# An antibody Fv against a C2 domain-containing protein

Our target is a C2 domain-containing protein from Bdelloidea.

Here is its sequence: MAGQLSITIVEAKALDDDDVFGGSNDAYVEVYIDDDYKQRTATISNSNNPQWNETFQFRVEPNQNHIHIKIYDDDGAAGRDAVGSAKIDLKPVKATGHFENWVKLPKLFGLGSHGQVYVCMSFQG

And here is our starting Fv, with each chain numbered sequentially: VH: QITLKESGPTLVKPTQTLTLTCTFSGFSRNRYLLVISWIRQPPGKALEWLALIFMDGDKANNPSLKSRLTVTKDTSKNQVVLTMTNMDPVDTATYYCARLSIEKAFDYWGQGTLVTVSS VL: DIQMTQSPSSLSTSVGDRVTITCRASQGIDNKLAWYQQKPGKAPKLLIYEASTLYSGVASRFSGSGSGTDFTFTISSLQPEDVATYFCQQGKTGPLTFGQGTKLEIK

Computed backbone of the complex, before any changes:
Amino acid sequence: MAGQLSITIVEAKALDDDDVFGGSNDAYVEVYIDDDYKQRTATISNSNNPQWNETFQFRVEPNQNHIHIKIYDDDGAAGRDAVGSAKIDLKPVKATGHFENWVKLPKLFGLGSHGQVYVCMSFQG
Amino acid sequence: QITLKESGPTLVKPTQTLTLTCTFSGFSRNRYLLVISWIRQPPGKALEWLALIFMDGDKANNPSLKSRLTVTKDTSKNQVVLTMTNMDPVDTATYYCARLSIEKAFDYWGQGTLVTVSS
Amino acid sequence: DIQMTQSPSSLSTSVGDRVTITCRASQGIDNKLAWYQQKPGKAPKLLIYEASTLYSGVASRFSGSGSGTDFTFTISSLQPEDVATYFCQQGKTGPLTFGQGTKLEIK
């Protein structure tokens, strides 16, 4: 099903006592369906619970069933470090028109997650 | 600027315990995001992943080495420590520490340290 | 455990030639494959991650492709400094595993 996807990157949090976005993080979220067109949030400096509340629009083709998010710590002149990523299945939002939940940033070996991002999506076919 | 360095003994006797230290620097301000791994390479052979540790304390060992491996961290010293018990001549290898990226590749490596297990 | 099998085990070719090395995973690993270059006495150097993404600072003559179980690494025009052993590595499932390597030499 082809259509227009609206995705809002609301905020992030850590799952355990360690703060994934601890004191010195300058975090932003990169969002994309394919590698050719990536959008990103502004950087939120020095925050333990960054709140972006930024909305992005994507055209979704019928064969595109995933959207990717990737969180970076923007270290200025030293570059950036990737914090975590997730691959979000679009089938639920394509079916119901809406999705709103915390999305985990999985670790390898089933060891839980690097943290979570709160995501809101809407889809119009 | 981003560095990893292995330190420890280069010669151990069979049955002894090997302790290696990885000292890291130059990574992002939030070092809790780092995943440090130990990898070894016997002379002329393939790389073998041994263990990894997340800076929050989560860790995993290669099950093929049974309970011989312990990996620990000291984030105040920017160090990760590998302990490997009951060393045998077949464990002779170059031992590396490396950073595992979120894309699940090793993008930063130490220079490696050759550990020889011999009577 | 996921076994990674490289082909060929060694390769000898001329400067300027196109080089192709393959890596096969014993089960699907999506795009979670990396390629490394290792010169004698040195640590491996990451060239490609996620099957096809060139690592920062790596020369554009290196490329990768594939997904699932079958992956290809290519040097478009071999240079003298490319003499090395090349390894693939899967990052999908622990334990993380490496291919046995392909030794590349110049005739």

Nobody has measured binding here; every structure and effect we discuss is a computed prediction.

## The heavy chain and the target's Lys107 to His114 stretch

We begin with heavy F54N, in CDR-H2, and this sequence is predicted to bind more loosely than the start. Heavy Phe54 rests against the target's Lys107, Leu111 and His114. With asparagine, no reliable pose emerges, so we can only infer that a small polar group cannot replace the ring. The start remains the running best.

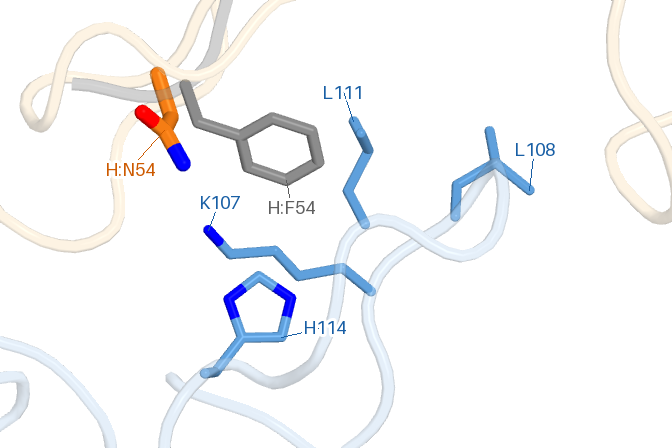
Heavy F54N is overlaid on the earlier pose near target Lys107, Leu111 and His114, with the old side chain gray, the new one orange and the target blue. Throughout, dashed lines are the polar contacts of just the one model drawn; only those that persist from model to model count as bonds in the text.

The binder bearing heavy K104A, in CDR-H3, is predicted to stick better than the running best. Either side chain touches target Leu108, but now heavy Leu100 joins in, while light Leu96 moves from that leucine to target Phe109. Removing a charge probably suits this greasy patch. We keep the alanine.

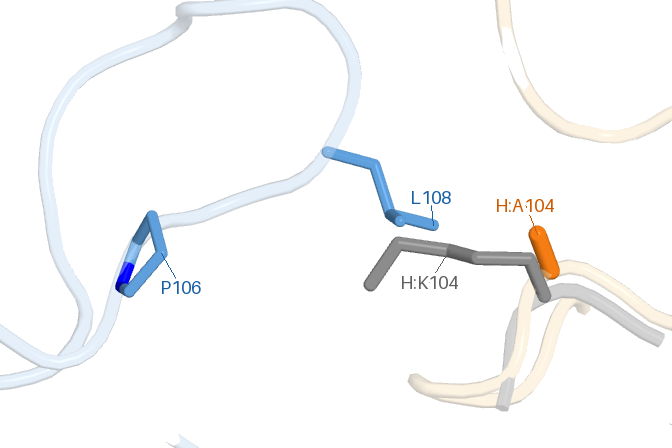
Heavy K104A appears with target Pro106 and Leu108.

Introducing heavy D56F, in CDR-H2, sharply decreases predicted affinity. The aspartate forms a salt bridge with target Lys107, whereas the variant cannot be placed with confidence. Phenylalanine removes the charge and adds bulk, and both may matter.

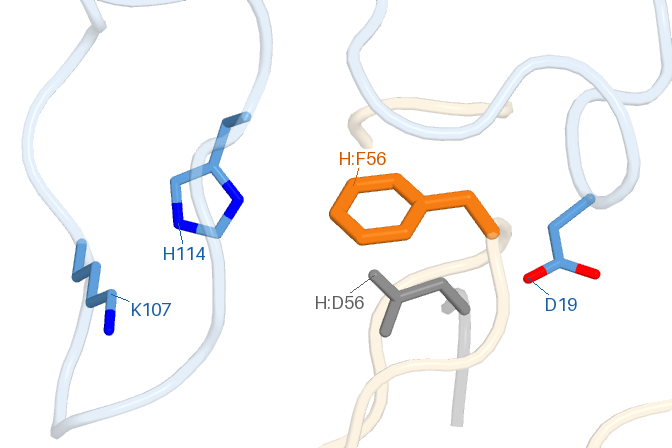
Heavy D56F appears with target Asp19, Lys107 and His114.

The sequence containing heavy L52N, heavy E103R and light G94Y is predicted to bind far more loosely. Heavy Leu52 lies against target Phe109, which light Gly94 grazes, and heavy Glu103 pairs with target Lys70. An arginine could repel that lysine, but with three mutations and no dependable pose, we cannot assign blame.

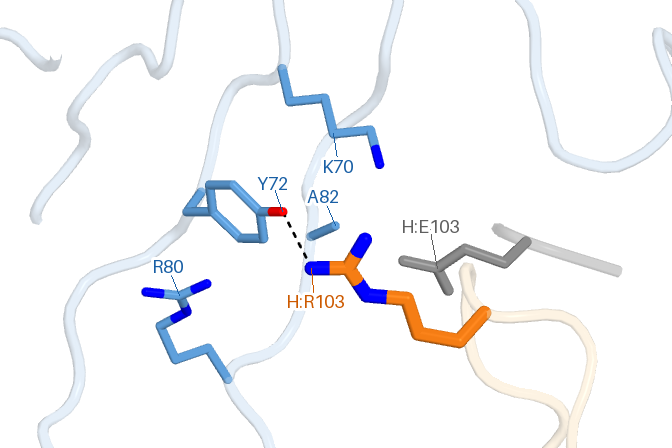
Heavy E103R appears with target Lys70, Tyr72, Arg80 and Ala82.

With heavy D56T, the binder is expected to stick worse than the running best. Threonine only brushes target Asp18. Target Lys107 loses its salt bridges to heavy Asp56 and Asp58, along with its contact to heavy Phe54. New contacts from those two neighbors to target Gly112, and from the ring to target Leu108, apparently do not compensate.

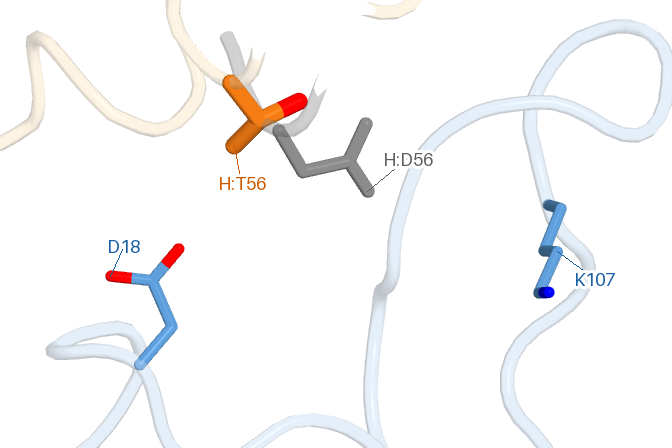
Heavy D56T appears with target Asp18 and Lys107.

## Around target Phe109 and Val83

Introducing light G94V, in CDR-L3, increases modelled affinity. Where glycine hardly reaches target Phe109, valine settles against it, plausibly burying more of the ring. The pose also shifts: heavy Leu33 gains target His114, while heavy Asn30, Arg31 and Tyr32 let go of target Asp81, Phe21 and Asp16, respectively. We carry the valine forward.

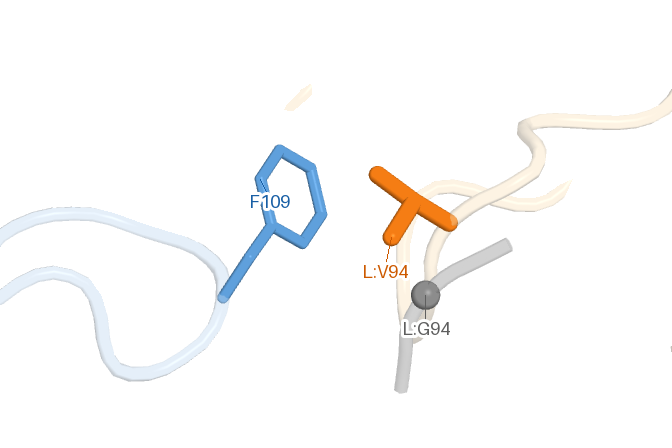
Light G94V is shown with target Phe109.

The sequence containing heavy L33H and heavy S101K is predicted to bind more tightly. In CDR-H1, the leucine touches target Val83 and His114. Histidine keeps the first, adds target Phe21 and hydrogen bonds to the backbone of target Val20. In CDR-H3, the lysine skims target Leu108, as serine does, and just reaches target Asp81. Histidine shows the clearer change in contacts, but neither mutation is tested alone. We keep both.

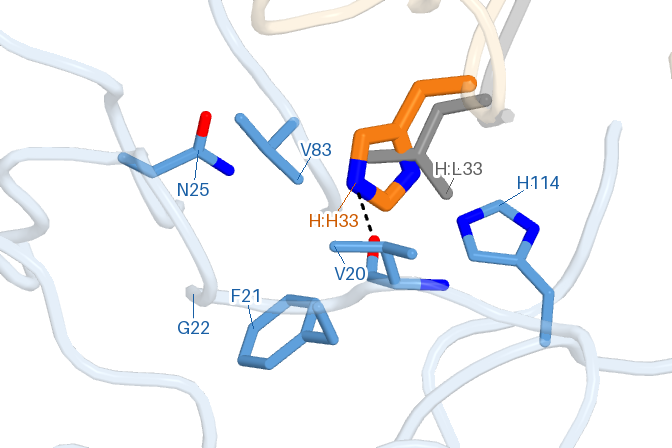
Heavy L33H is shown with target Val20, Phe21, Val83 and His114.

The binder bearing heavy D56M, heavy A104Y and light L96K is predicted to stick far worse than the running best. The original residues meet target Lys107, Leu108 and Phe109, respectively, and the variant has no trustworthy pose. A lost salt bridge, crowding by tyrosine or a charge against the target's ring could each contribute.

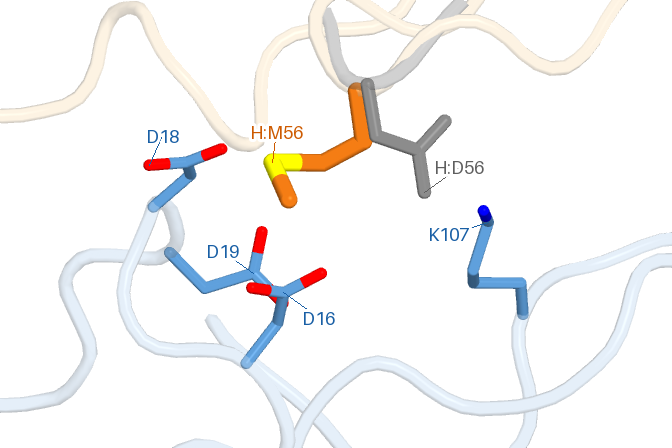
Heavy D56M is overlaid on the earlier pose near target Asp16, Asp18, Asp19 and Lys107.

Introducing light V94L leaves computed affinity about unchanged. Both side chains sit against target Phe109, so the extra carbon seems to add little. We stay with valine.

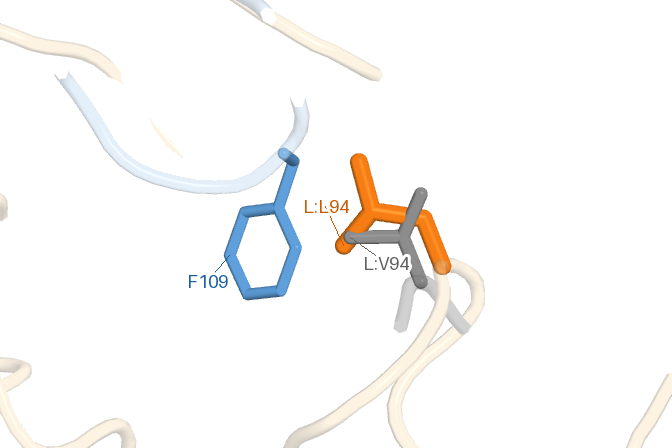
Light V94L is shown with target Phe109.

The sequence containing light G91I, also in CDR-L3, is predicted to bind far more loosely. Isoleucine, like glycine, scarcely touches target Phe109, but the pose moves. Heavy Leu100, Ile102 and Glu103 lose their packing against target Leu108, Gly84 and Lys70, respectively, although contacts form with target Arg80, Ser85 and His114. Perhaps a large side chain cannot fit here without disturbing the heavy chain's grip.

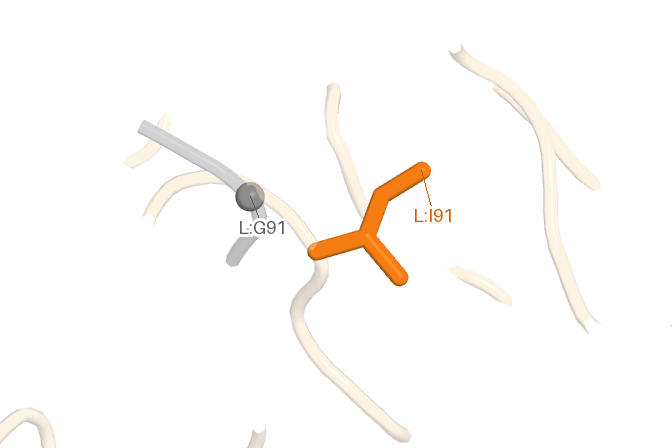
Light G91I is shown with no target residue near enough to draw.

## The target strands at Lys70 and Asp81

The binder bearing heavy R99W, in CDR-H3, is expected to stick worse than the running best. Arginine makes a salt bridge with target Asp81, which tryptophan merely grazes. This suggests that charge counts for more than size here.

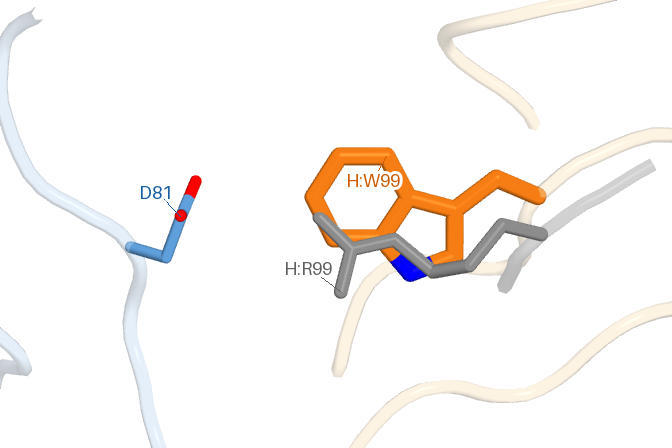
We see heavy R99W with target Asp81.

Introducing heavy L52Y, heavy I102T and light E50G greatly decreases predicted affinity. Beforehand, heavy Leu52 meets target Phe109, heavy Ile102 covers target Ala82, Val83 and Gly84, and light Glu50, in CDR-L2, pairs with target Lys70. Afterward, there is no convincing pose. Two hydrophobic contacts and a salt bridge are at stake together, and we cannot separate their effects.

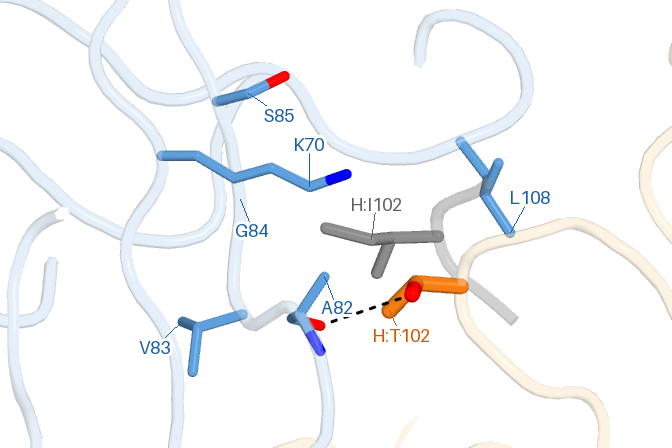
We see heavy I102T with target Lys70, Ala82 through Ser85, and Leu108.

The sequence containing heavy D56L and light L96F is predicted to bind far more loosely. Heavy Asp56 sits near a like charge, target Asp19, but also bridges to target Lys107, while light Leu96 leans on target Phe109. The new pose is uncertain; the lost bridge or awkward bulk at either site might be responsible.

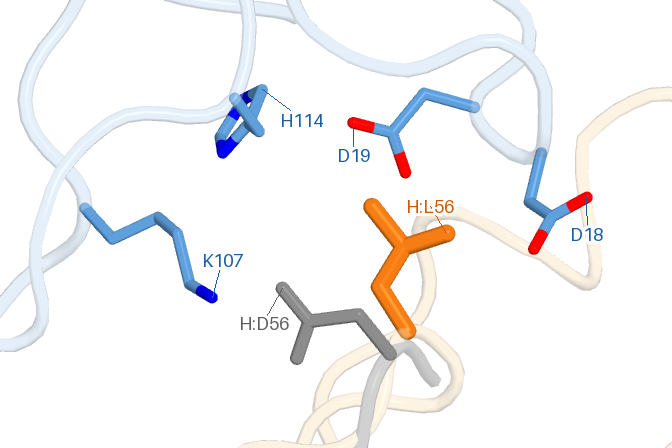
Heavy D56L is overlaid on the earlier pose near target Asp18, Asp19, Lys107 and His114.

The binder bearing heavy H33R, V35I and D56G is predicted to stick better than the running best. Arginine gives up histidine's contacts with target Val20 and Phe21, stays against target Val83, and forms salt bridges with target Asp73 and Asp81. Heavy Ile35 just reaches target Leu108, where valine has no lasting contact.

Glycine makes no steady contact, so both the bridge to target Lys107 and the like-charge pairing with target Asp19 disappear. Heavy Phe54 and Asp58 leave target Lys107 for Gly112, and heavy Leu100 releases target Leu108. We saw a similar CDR-H2 rearrangement with heavy D56T, which fares worse, so the arginine may be paying for it here, though no variant isolates that. All three mutations go forward.

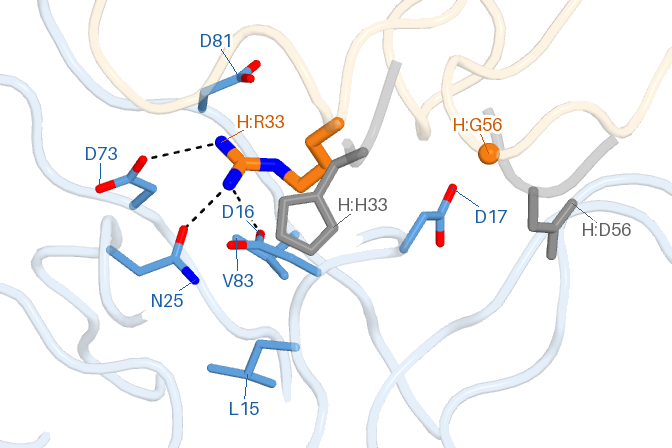
We see heavy H33R and D56G with target residues including Asp73, Asp81 and Val83.

Introducing heavy K101R decreases modelled affinity. In the running best, the lysine now forms a salt bridge with target Asp81; arginine loses it and only brushes target Leu108. Heavy Arg29 also stops packing against target Ser24, while heavy Tyr32 gains target Val20 and Gly22. The charge is the same, so shape probably matters.

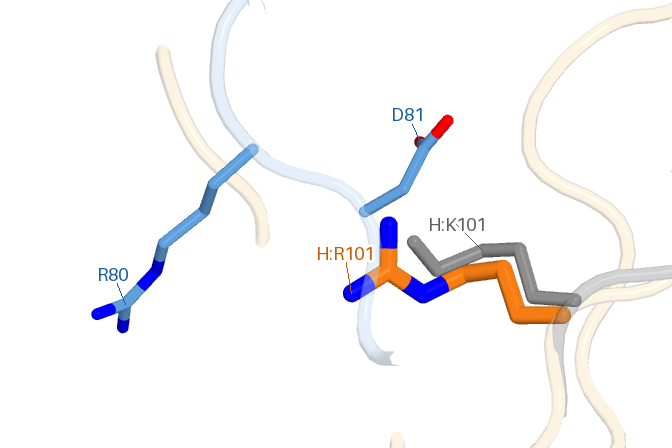
We see heavy K101R with target Arg80 and Asp81.

## CDR-L3 beside target Phe109

The sequence containing light T93E is predicted to bind about as tightly as before. Both side chains make only glancing contact with target Phe109, which may be why the charge is tolerated. We retain threonine.

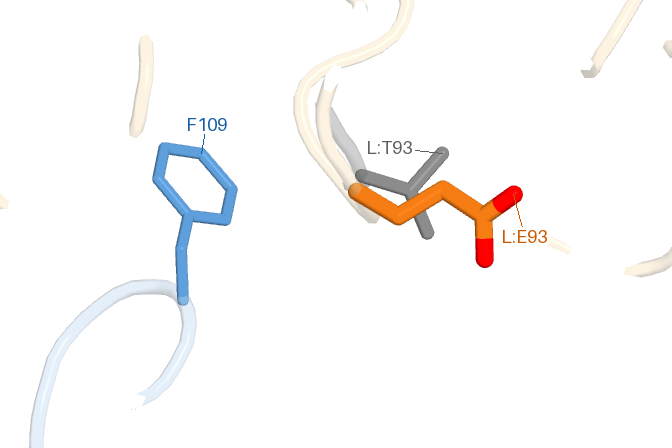
Light T93E appears with target Phe109.

The binder bearing light G91M and L96V is predicted to stick far worse than the running best. Methionine gains packing against target Leu108 and Phe109, and valine keeps leucine's contact with the latter, so the local contacts do not explain the drop. Farther away, heavy Arg33 loses its bridge to target Asp81, and heavy Arg29 and Asp58 lose some packing. As with light G91I, bulk may unsettle the heavy chain, though the valine could contribute too.

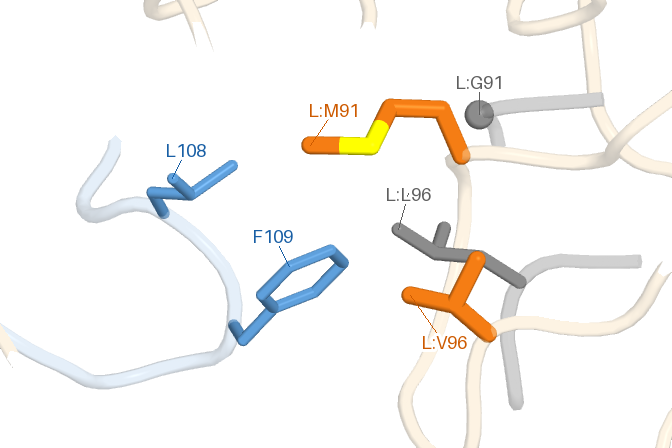
Light G91M and L96V appear with target Leu108 and Phe109.

## The whole interface

Our overall best carries heavy L33R, V35I, D56G, S101K and K104A, together with light G94V, and is predicted to bind far better than the start.

Here is its sequence: VH: QITLKESGPTLVKPTQTLTLTCTFSGFSRNRYRLIISWIRQPPGKALEWLALIFMGGDKANNPSLKSRLTVTKDTSKNQVVLTMTNMDPVDTATYYCARLKIEAAFDYWGQGTLVTVSS VL: DIQMTQSPSSLSTSVGDRVTITCRASQGIDNKLAWYQQKPGKAPKLLIYEASTLYSGVASRFSGSGSGTDFTFTISSLQPEDVATYFCQQGKTVPLTFGQGTKLEIK

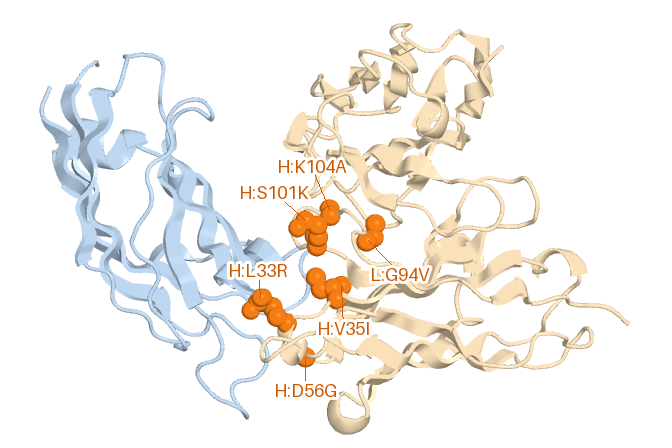
The whole complex shows the target in pale blue and the binder in pale orange, with side chains that differ from the start as orange spheres.

So what does this target want? The predictions favor positive side chains facing its aspartates: heavy Arg29 at target Asp26, heavy Arg33 at target Asp73 and Asp81, and heavy Arg99 and Lys101 also at Asp81. Target Lys70 takes acidic partners, heavy Glu103 and light Glu50, although neither is tested alone.

They also favor hydrophobic cover: heavy Ile102 over target Ala82 through Gly84, the ring of heavy Phe54 against target Leu111, and medium aliphatic side chains around target Phe109, supplied by heavy Leu52, light Leu96 and valine or leucine at light position 94. Beside target Leu108, they prefer alanine to lysine at heavy position 104.

And they argue against bulk at light position 91 or heavy position 56, and against disturbing the salt bridges to target Asp81, where even exchanging lysine for arginine carries a predicted cost.